Reading an Antibody Interface on a HicA Family Toxin

A tryptophan in a loop of this target offers a binder something rare: a broad, flat, greasy surface with one polar edge. The target is a bacterial HicA family toxin, from a type II toxin-antitoxin system. Around that tryptophan lie leucines, a valine and an isoleucine, and further along a helix the surface turns charged, with lysine, aspartate and glutamate. The binder is an antibody Fv, a VH and a VL domain. The structures here are models and every verdict on binding is a prediction computed from them; nothing has been measured.

Target sequence: MRRNQLDWRLDDLKAIARALGIDWDQDGTSHCVFRQPGKNHVTVPGKRPIKPRYVRDFLALVDAVKGE
Starting binder: VH: QVQLPESGPRLVKPSETLSLTCSVSGESITNKDYSWTWIRQHPGKGLEWIGNIYYSGRANYSPSLKTRLTISIDTSKNQFYLRLNSATAADTAVYYCARTWESLVKPLFGEIEKDVWGQGTTVTVSS VL: DIVMTQSPLSLPVTPGEPASISCRSSQSLLLAPGLTLLDWYLQKPGQSPQLLIYLASRRASGVPDRFSGSGSGTYFTLKISRVEAEDVGVYYCMQSLQAPYTFGQGTKVEIK

The two are predicted to dock like this:
Amino acid sequence: MRRNQLDWRLDDLKAIARALGIDWDQDGTSHCVFRQPGKNHVTVPGKRPIKPRYVRDFLALVDAVKGE
Amino acid sequence: QVQLPESGPRLVKPSETLSLTCSVSGESITNKDYSWTWIRQHPGKGLEWIGNIYYSGRANYSPSLKTRLTISIDTSKNQFYLRLNSATAADTAVYYCARTWESLVKPLFGEIEKDVWGQGTTVTVSS
Amino acid sequence: DIVMTQSPLSLPVTPGEPASISCRSSQSLLLAPGLTLLDWYLQKPGQSPQLLIYLASRRASGVPDRFSGSGSGTYFTLKISRVEAEDVGVYYCMQSLQAPYTFGQGTKVEIK
């Protein structure tokens, strides 16, 4: 069952993070760690396309930041 | 079963402050999935977003109203408020409060619950 | 501000026939794949607005399947496959990509 049309790339996440002031570090091409003070980190593998679980984790961080 | 009745004076004199209360019942105003929104509708016109507030107290305002506008929240009373200073006849409208879905996760990966609006209250700004 | 433009502004319909309303945004509403932040609302006569469609194409809970939304980027369509008498009212598109959130002018649907 598909609830959405996911073809997410790491650059999509970074663009959203940049717009919201969410910091991130990337270990070469392996993983990207998104950080916000007071929130759990979100670690996303760099492999395209990003699996739905990681998109969900990232969007949960986005939702938390928007509510702050 | 969630209800959002608006309350406050229906007649406001020019230059005075328009103040409204939205009382949330049937749900806690601290639910992080939502923001709490004010929308107005001028006579015979369409809908205009005024602003919203999160339970944390963070608010966003329409730029056209920003210099006169305050939206606030009192989580202990389960209420949020609209305060619009220096009212003019152009502020005459029906004012709605609404619970709006702000989470990106549930809409993308699940079902969302129907949004909830108050019944609206007409505020007239007149001498 | 993102400007939302609806067409037509008035739509007389015959029950049982299809109806179509379009909405155009002054800039793309695509935040990311699957996240096009365009909603449709219906305000029935004498009532508060109610959500019909979110994310451009998802029906809100309890909305009949005769309503469908489509589009991405800057052009969007709401379709009613077979209009019923209870579908009369004013339809609004709204963007929630960036504050201030903005509505189209509304499309008044009425029985002719």
């Amino acid at each position: 069952m598909r609830r959405n049309q996911l073809d997410w790339r790491l650059d999509d996440l970074k663009a959203i993070a940049r717009a919201l002031g969410i910091d991130w570090d990337q270990d070469g091409t392996s993983h990207c760690v998104f950080r916000q003070p007071g929130k759990n980190h979100v670690t996303v593998p760099g492999k395209r396309p990003i699996k739905p679980r990681y998109v969900r984790d990232f969007l949960a961080l986005v939702d938390a930041v928007k509510g702050e | 079963q969630v209800q959002l009745p608006e309350s406050g004076p229906r007649l406001v004199k020019p230059s005075e402050t328009l103040s409204l209360t939205c009382s949330v019942s049937g749900e806690s105003i601290t639910n992080k999935d939502y923001s709490w929104t004010w929308i107005r509708q001028h006579p015979g016109k369409g809908l205009e977003w005024i602003g919203n507030i999160y339970y944390s107290g963070r608010a966003n305002y329409s730029p056209s109203l920003k210099t006169r506008l305050t939206i606030s929240i009192d989580t202990s009373k389960n209420q949020f408020y609209l305060r619009l200073n220096s009212a003019t006849a152009a502020d005459t409208a029906v004012y709605y409060c609404a619970r709006t879905w702000e989470s990106l996760v549930k809409p993308l990966f699940g079902e969302i619950e129907k949004d909830v609006w108050g019944q609206g209250t007409t505020v007239t700004v007149s001498s | 501000d993102i400007v939302m433009t609806q067409s037509p502004l008035s739509l007389p319909v015959t029950p049982g026939e299809p109806a179509s309303i379009s909405c155009r945004s002054s800039q793309s509403l695509l935040l990311a794949p699957g996240l096009t932040l365009l909603d449709w609302y219906l305000q029935k006569p004498g009532q508060s607005p109610q959500l019909l469609i979110y994310l451009a194409s998802r029906r809100a809970s309890g909305v009949p399947d005769r309503f469908s939304g489509s589009g991405s980027g800057t052009y969007f369509t709401l379709k009613i496959s077979r209009v019923e008498a209870e579908d009369v009212g004013v339809y609004y598109c709204m963007q929630s990509l960036q504050a201030p959130y903005t509505f189209g002018q509304g499309t008044k649907v009425e029985i002719k």

Numbering runs sequentially along each chain. Binder residues carry the label VH or VL; residues without one belong to the target. At the start, VH covers the helix around Leu59, Asp63 and Lys66, while VL covers the loop around Trp8.

1. Problem: What happens to affinity for the target when VH Ser56Phe/Arg58Glu is introduced into the binder? Both positions are in CDR-H2.
Solution: Predicted affinity falls, so neither substitution is kept. Ser56 had hydrogen-bonded to the backbone of Gly67, and Arg58 to the backbone of Lys66 while lying against Glu68. The model places neither new side chain reliably. Glutamate would bring negative charge towards Glu68, a likely drawback, but the pair cannot be separated.

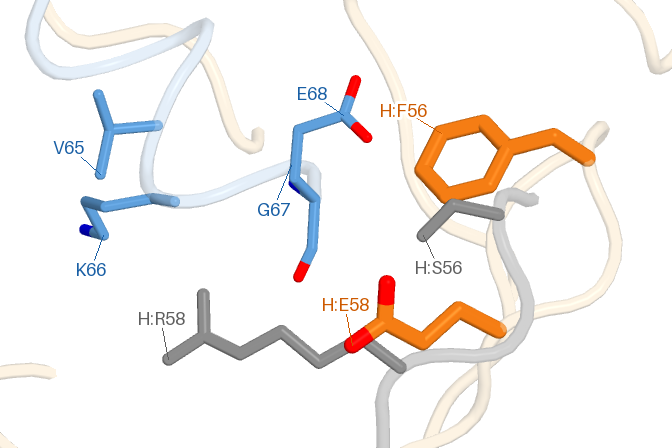
VH Ser56Phe/Arg58Glu near Val65, Lys66, Gly67 and Glu68, with the old side chains gray, the new ones orange and the target's residues blue. Only one of the repeated predictions is pictured each time, with dashes for its possible hydrogen bonds; the discussion ignores those that don't recur across predictions.

2. Problem: Does VL Pro33Tyr, in CDR-L1, strengthen how the binder holds onto the target?
Solution: No, binding is predicted to get weaker, and proline stays. Pro33 nestled against Asp7, Trp8 and Asp12, and its backbone hydrogen-bonded to Trp8. Tyr33 has no dependable position in the model. Tyrosine is much larger, so it may not fit the space that proline filled.

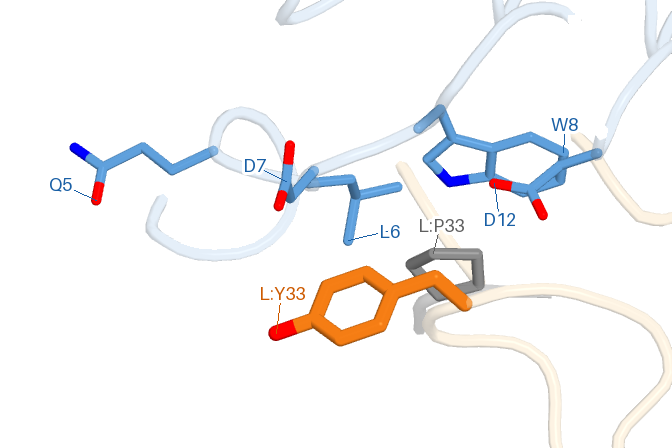
VL Pro33Tyr beside Gln5, Leu6, Asp7, Trp8 and Asp12.

3. Problem: Which better describes the VH Glu102Gln variant: a stronger binder than the best design so far, or a weaker one? The position is in CDR-H3.
Solution: A stronger binder, by prediction, and Gln102 is carried forward. Glu102 made a salt bridge with Lys66; Gln102 instead hydrogen-bonds to Lys66 through its backbone. Losing a salt bridge would not normally suggest a gain, and the contacts do not explain this one.

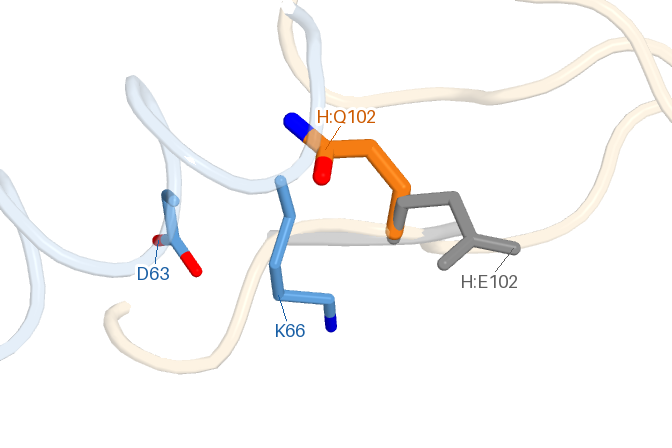
VH Glu102Gln close to Asp63 and Lys66.

4. Problem: In terms of binding, is the VH Leu108Ile variant an improvement or a regression over the best design so far? This swaps one greasy CDR-H3 side chain for another of equal size.
Solution: A regression, the model predicts, so leucine remains. Leu108 touched Leu6 and made a backbone hydrogen bond to Arg3. Ile108 keeps Leu6 and adds Leu59, but the hydrogen bond goes. VL Pro33 also loses Asp7, and VL Leu35 loses Leu59. The different branching probably suits this spot less well.

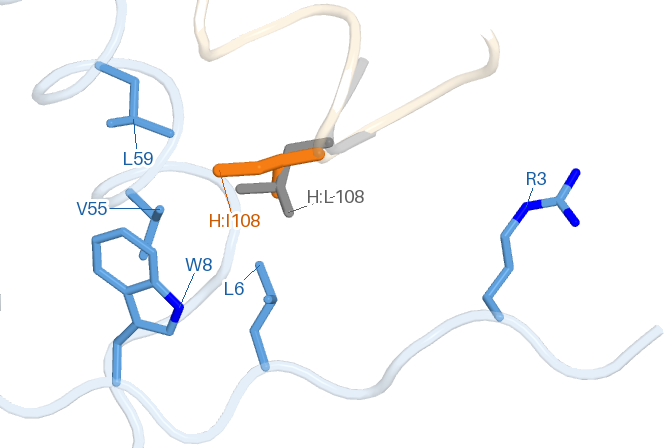
VH Leu108Ile with Arg3, Leu6, Trp8, Val55 and Leu59.

5. Problem: What happens to affinity for the target when VL Leu35Pro is introduced into the binder's CDR-L1?
Solution: Predicted affinity falls sharply, and the substitution is dropped. Leu35 lay against both Trp8 and Leu59, greasy side chain on greasy side chain. The model gives Pro35 no trustworthy placement. Proline is smaller and more rigid, so it probably cannot replace that contact.

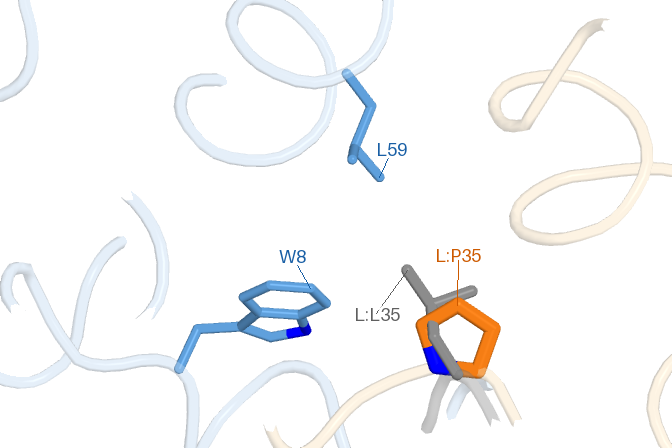
VL Leu35Pro facing Trp8 and Leu59.

6. Problem: Does VH Leu104Phe, in CDR-H3, strengthen how the binder holds onto the target?
Solution: Yes, it is predicted to strengthen binding, and Phe104 joins Gln102 in the best design so far. Leu104 touched Leu59; Phe104 reaches Leu59, Val62 and Lys66, and the backbone hydrogen bond to Asp63 survives. There are costs: VH Ser56 and Ser103 lose their hydrogen bonds to Gly67 and Asp63. The larger aromatic surface plausibly outweighs them.

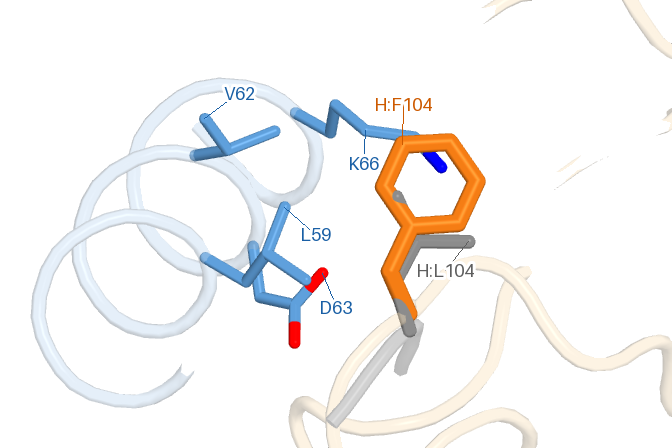
VH Leu104Phe over Leu59, Val62, Asp63 and Lys66.

7. Problem: Which better describes the VL Gly34Asp variant: a stronger binder than the best design so far, or a weaker one? The glycine is in CDR-L1.
Solution: A weaker one, according to the prediction, so glycine is retained. Gly34 only grazed Leu6, and Asp34 merely grazes Leu6 and Trp8. Elsewhere, VH Tyr54 loses Lys66, VH Phe109 loses Asn4 and VL Leu35 loses Leu59. A charged group beside greasy residues is a likely handicap.

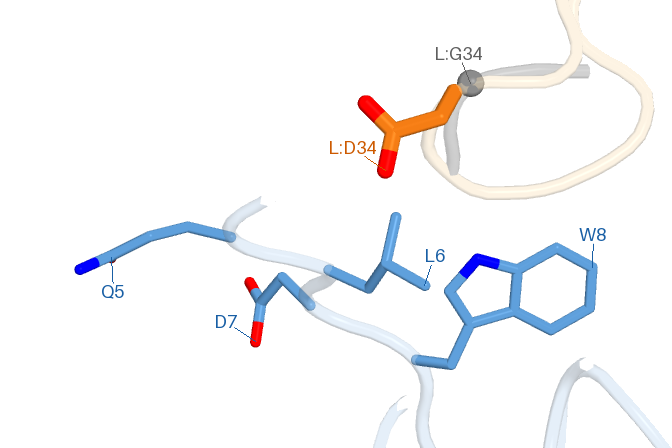
VL Gly34Asp near Gln5, Leu6, Asp7 and Trp8.

8. Problem: In terms of binding, is the VH Gly110Lys variant an improvement or a regression over the best design so far? Here the smallest residue in CDR-H3 becomes a long, charged one.
Solution: A large regression, as predicted, and Gly110 stays. Neither residue holds a lasting contact with the target. Around it the changes are mixed: VH Ser103 regains its hydrogen bond to Asp63 and VH Leu108 gains Leu59, but VH Gln102 no longer lies along Lys66 and VH Phe109 loses Val55. The bulk and charge may disturb the loop, though the contacts do not settle it.

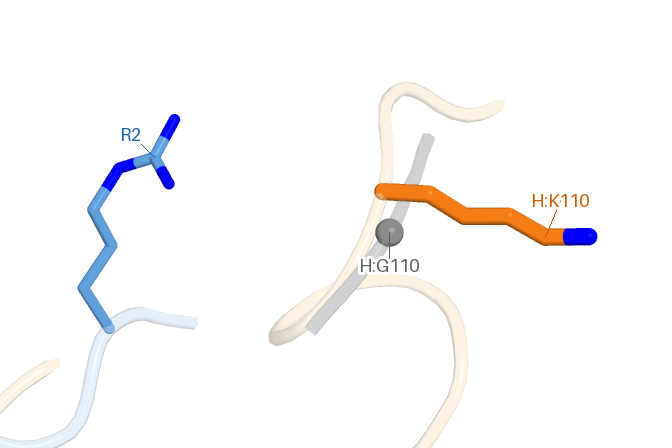
VH Gly110Lys, drawn with Arg2.

9. Problem: What happens to affinity for the target when VH Tyr54Ser is introduced into CDR-H2?
Solution: Predicted affinity drops steeply, and tyrosine is kept. Tyr54 lay across Lys66 and Gly67, while Ser54 just brushes Gly67 and Glu68. VH Tyr55 picks up Gly67, which evidently does not compensate, and VL Leu35 loses Leu59. The small serine probably offers too little surface.

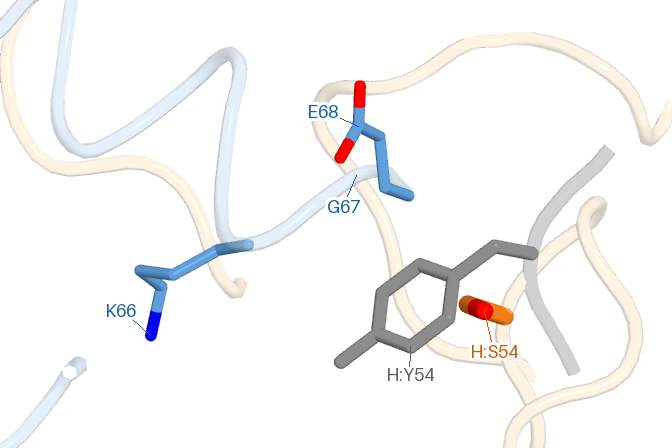
VH Tyr54Ser at Lys66, Gly67 and Glu68.

10. Problem: Does VH Ser103Thr/VL Leu35Ser strengthen how the binder holds onto the target? One substitution is in CDR-H3, the other in CDR-L1.
Solution: No, binding is predicted to get much weaker, and both are set aside. Ser103 had rested against Asp63, and Leu35 against Trp8 and Leu59. Neither replacement is confidently placed. Putting polar serine where leucine met two greasy residues is a plausible cause, but the pair leaves the shares unknown.

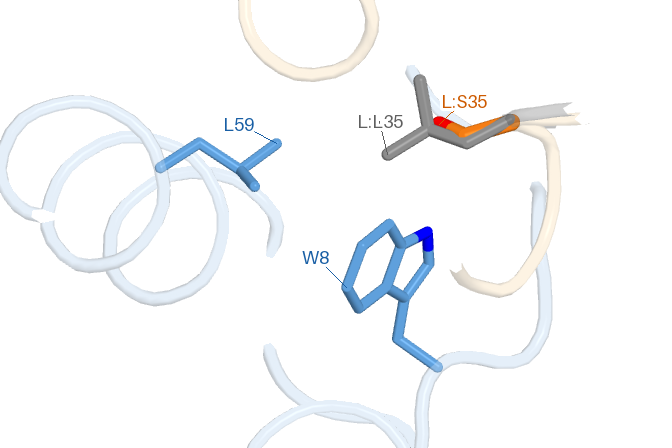
VL Leu35Ser by Trp8 and Leu59, with the variant laid onto the earlier design's pose.

11. Problem: Which better describes the VH Phe104Trp/VL Leu35Phe variant: a stronger binder than the best design so far, or a weaker one? Both side chains grow.
Solution: A much weaker one, the model predicts, so Phe104 and Leu35 remain. Phe104 covered Leu59, Val62 and Lys66, with a backbone hydrogen bond to Asp63; Leu35 covered Trp8 and Leu59. Neither larger residue finds a reliable place. Excess bulk is a reasonable suspect, at one site or both.

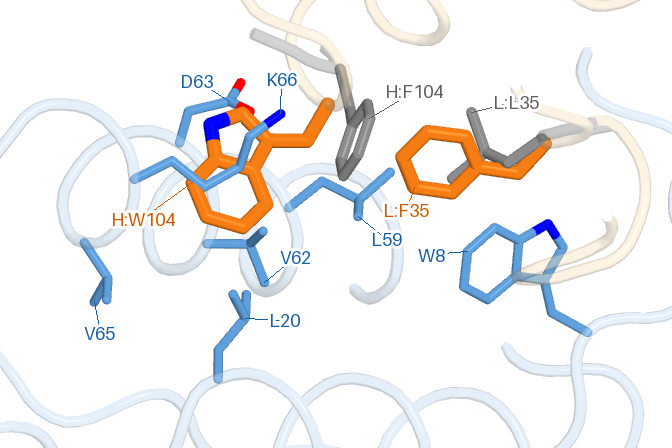
VH Phe104Trp/VL Leu35Phe with Trp8, Leu20, Leu59, Val62, Asp63, Val65 and Lys66, the variant laid onto the earlier design's pose.

12. Problem: In terms of binding, is the VH Pro107Lys/VL Leu30Tyr variant an improvement or a regression over the best design so far? The positions are in CDR-H3 and CDR-L1.
Solution: A large improvement, by prediction, and both substitutions are carried forward. Neither original residue held the target; Lys107 still does not, and Tyr30 only skims Asp12. The visible gains lie elsewhere: hydrogen bonds from VH Ser56 to the backbone of Gly67, VH Gln102 to Lys66 and VH Ser103 to Asp63. How the two substitutions bring this about, and which matters more, is unresolved.

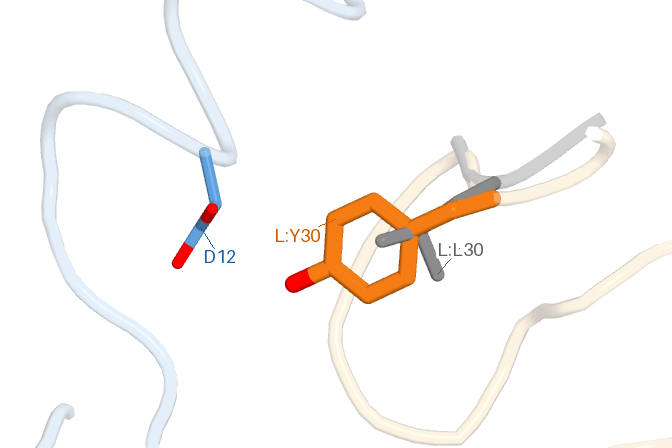
VL Leu30Tyr, from the VH Pro107Lys/VL Leu30Tyr candidate, near Asp12.

13. Problem: What happens to affinity for the target when VH Phe109Asn is introduced into CDR-H3?
Solution: Predicted affinity falls heavily, and phenylalanine stays. Phe109 was set against Pro52, Val55 and Arg56; Asn109 makes only passing contact with Met1 and Arg56. The whole pose shifts, and VH Leu108 loses Leu6 and Trp8. A small polar side chain is probably a poor substitute for an aromatic ring here.

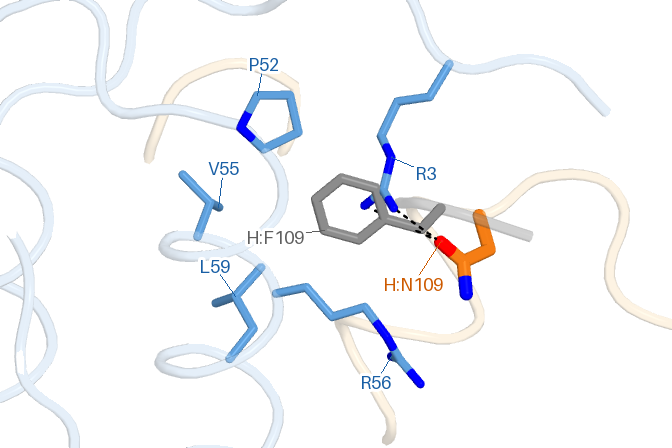
VH Phe109Asn among Arg3, Pro52, Val55, Arg56 and Leu59.

14. Problem: Does VH Val105Leu/VL Pro33Thr strengthen how the binder holds onto the target?
Solution: No, binding is predicted to become far weaker, and neither is adopted. Leu105 keeps Val105's contacts with Leu59 and Ala60 and its backbone hydrogen bond to Asp63, and adds Arg56. Thr33 gains Leu6 and a hydrogen bond to Asp12, but gives up Pro33's contacts with Asp7 and Trp8. VH Gln102 also loses its hydrogen bond to Lys66, and VH Phe104 loses Leu59. Losing the Trp8 contact may weigh most, though the pair blurs the cause.

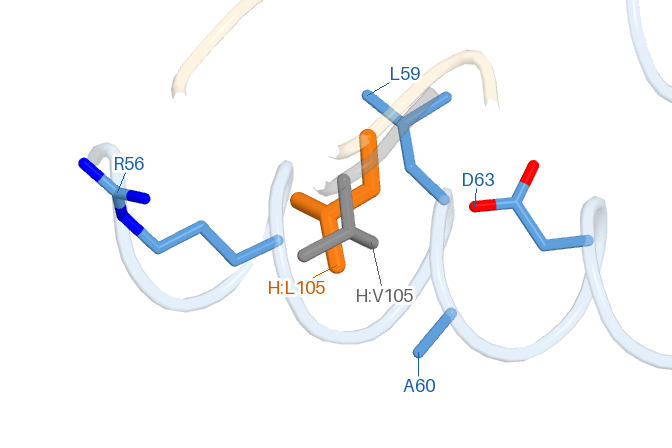
VH Val105Leu, from the VH Val105Leu/VL Pro33Thr candidate, with Arg56, Leu59, Ala60 and Asp63.

15. Problem: Which better describes the VL Arg58Met variant, in CDR-L2: a stronger binder than the best design so far, or a weaker one?
Solution: Neither; it is predicted to bind about equally well, and arginine is kept. Arg58 lay against Arg3, two positive charges close together. Met58 has no stable contact. Losing the contact and relieving the repulsion may roughly cancel.

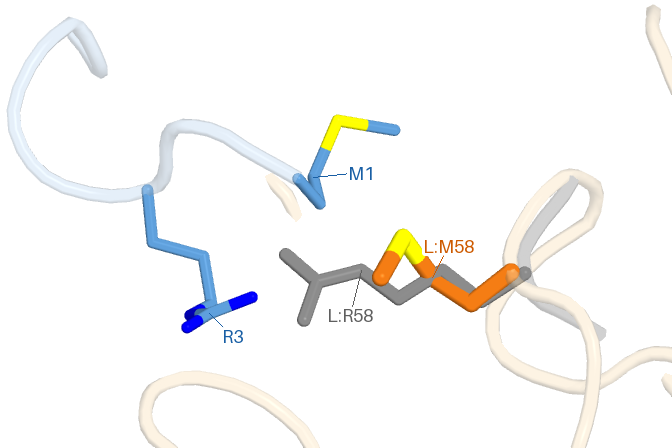
VL Arg58Met near Met1 and Arg3.

16. Problem: In terms of binding, is the VL Tyr30Phe variant an improvement or a regression over the best design so far? Only a hydroxyl is removed from CDR-L1.
Solution: Neither; the prediction puts it on par, and Tyr30 stays. Tyr30 skimmed Asp12, Phe30 does not hold the target at all, and VL Arg58 loses Arg3. So slight a contact probably contributed little.

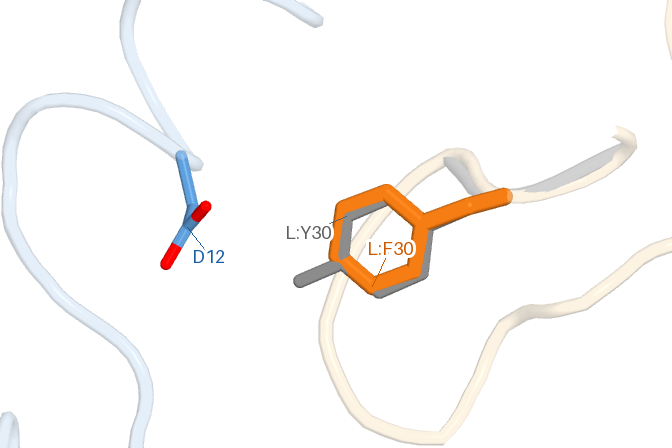
VL Tyr30Phe by Asp12.

The overall best is the candidate from the twelfth problem, carrying VH Glu102Gln, Leu104Phe and Pro107Lys with VL Leu30Tyr. It is predicted to bind far better than the starting design.

Final binder: VH: QVQLPESGPRLVKPSETLSLTCSVSGESITNKDYSWTWIRQHPGKGLEWIGNIYYSGRANYSPSLKTRLTISIDTSKNQFYLRLNSATAADTAVYYCARTWQSFVKKLFGEIEKDVWGQGTTVTVSS VL: DIVMTQSPLSLPVTPGEPASISCRSSQSLYLAPGLTLLDWYLQKPGQSPQLLIYLASRRASGVPDRFSGSGSGTYFTLKISRVEAEDVGVYYCMQSLQAPYTFGQGTKVEIK

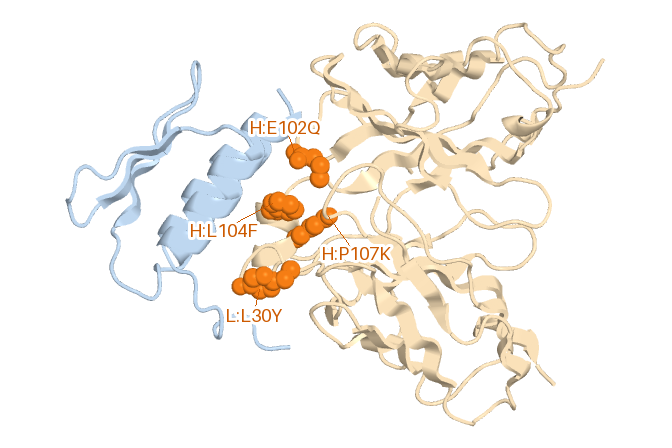
The whole final complex, target pale blue and binder pale orange, with the side chains that differ from the start as orange spheres.

What does this target want from a binder? The predictions favor greasy side chains of the right size over its greasy surface. VL Leu35 serves Trp8 and Leu59: proline alone is costly there, and serine and phenylalanine fail in company with other substitutions. VL Pro33 suits the Trp8 loop better than tyrosine, and probably better than threonine. On VH, Phe109 should stay aromatic against Pro52, Val55 and Arg56, and Phe104 improves on leucine beside Leu59 and Val62, with tryptophan doubtful.

At the charged end of the helix, the predictions favor a broad Tyr54 over Lys66 and Gly67, and glutamine over glutamate at VH 102. Ser56 and Arg58 of VH are best left alone as a pair. It also pays to avoid a charge at VL Gly34 or VH Gly110, and isoleucine at VH Leu108. VL 58 tolerates methionine and VL 30 phenylalanine, while Lys107 and Tyr30 are supported only together.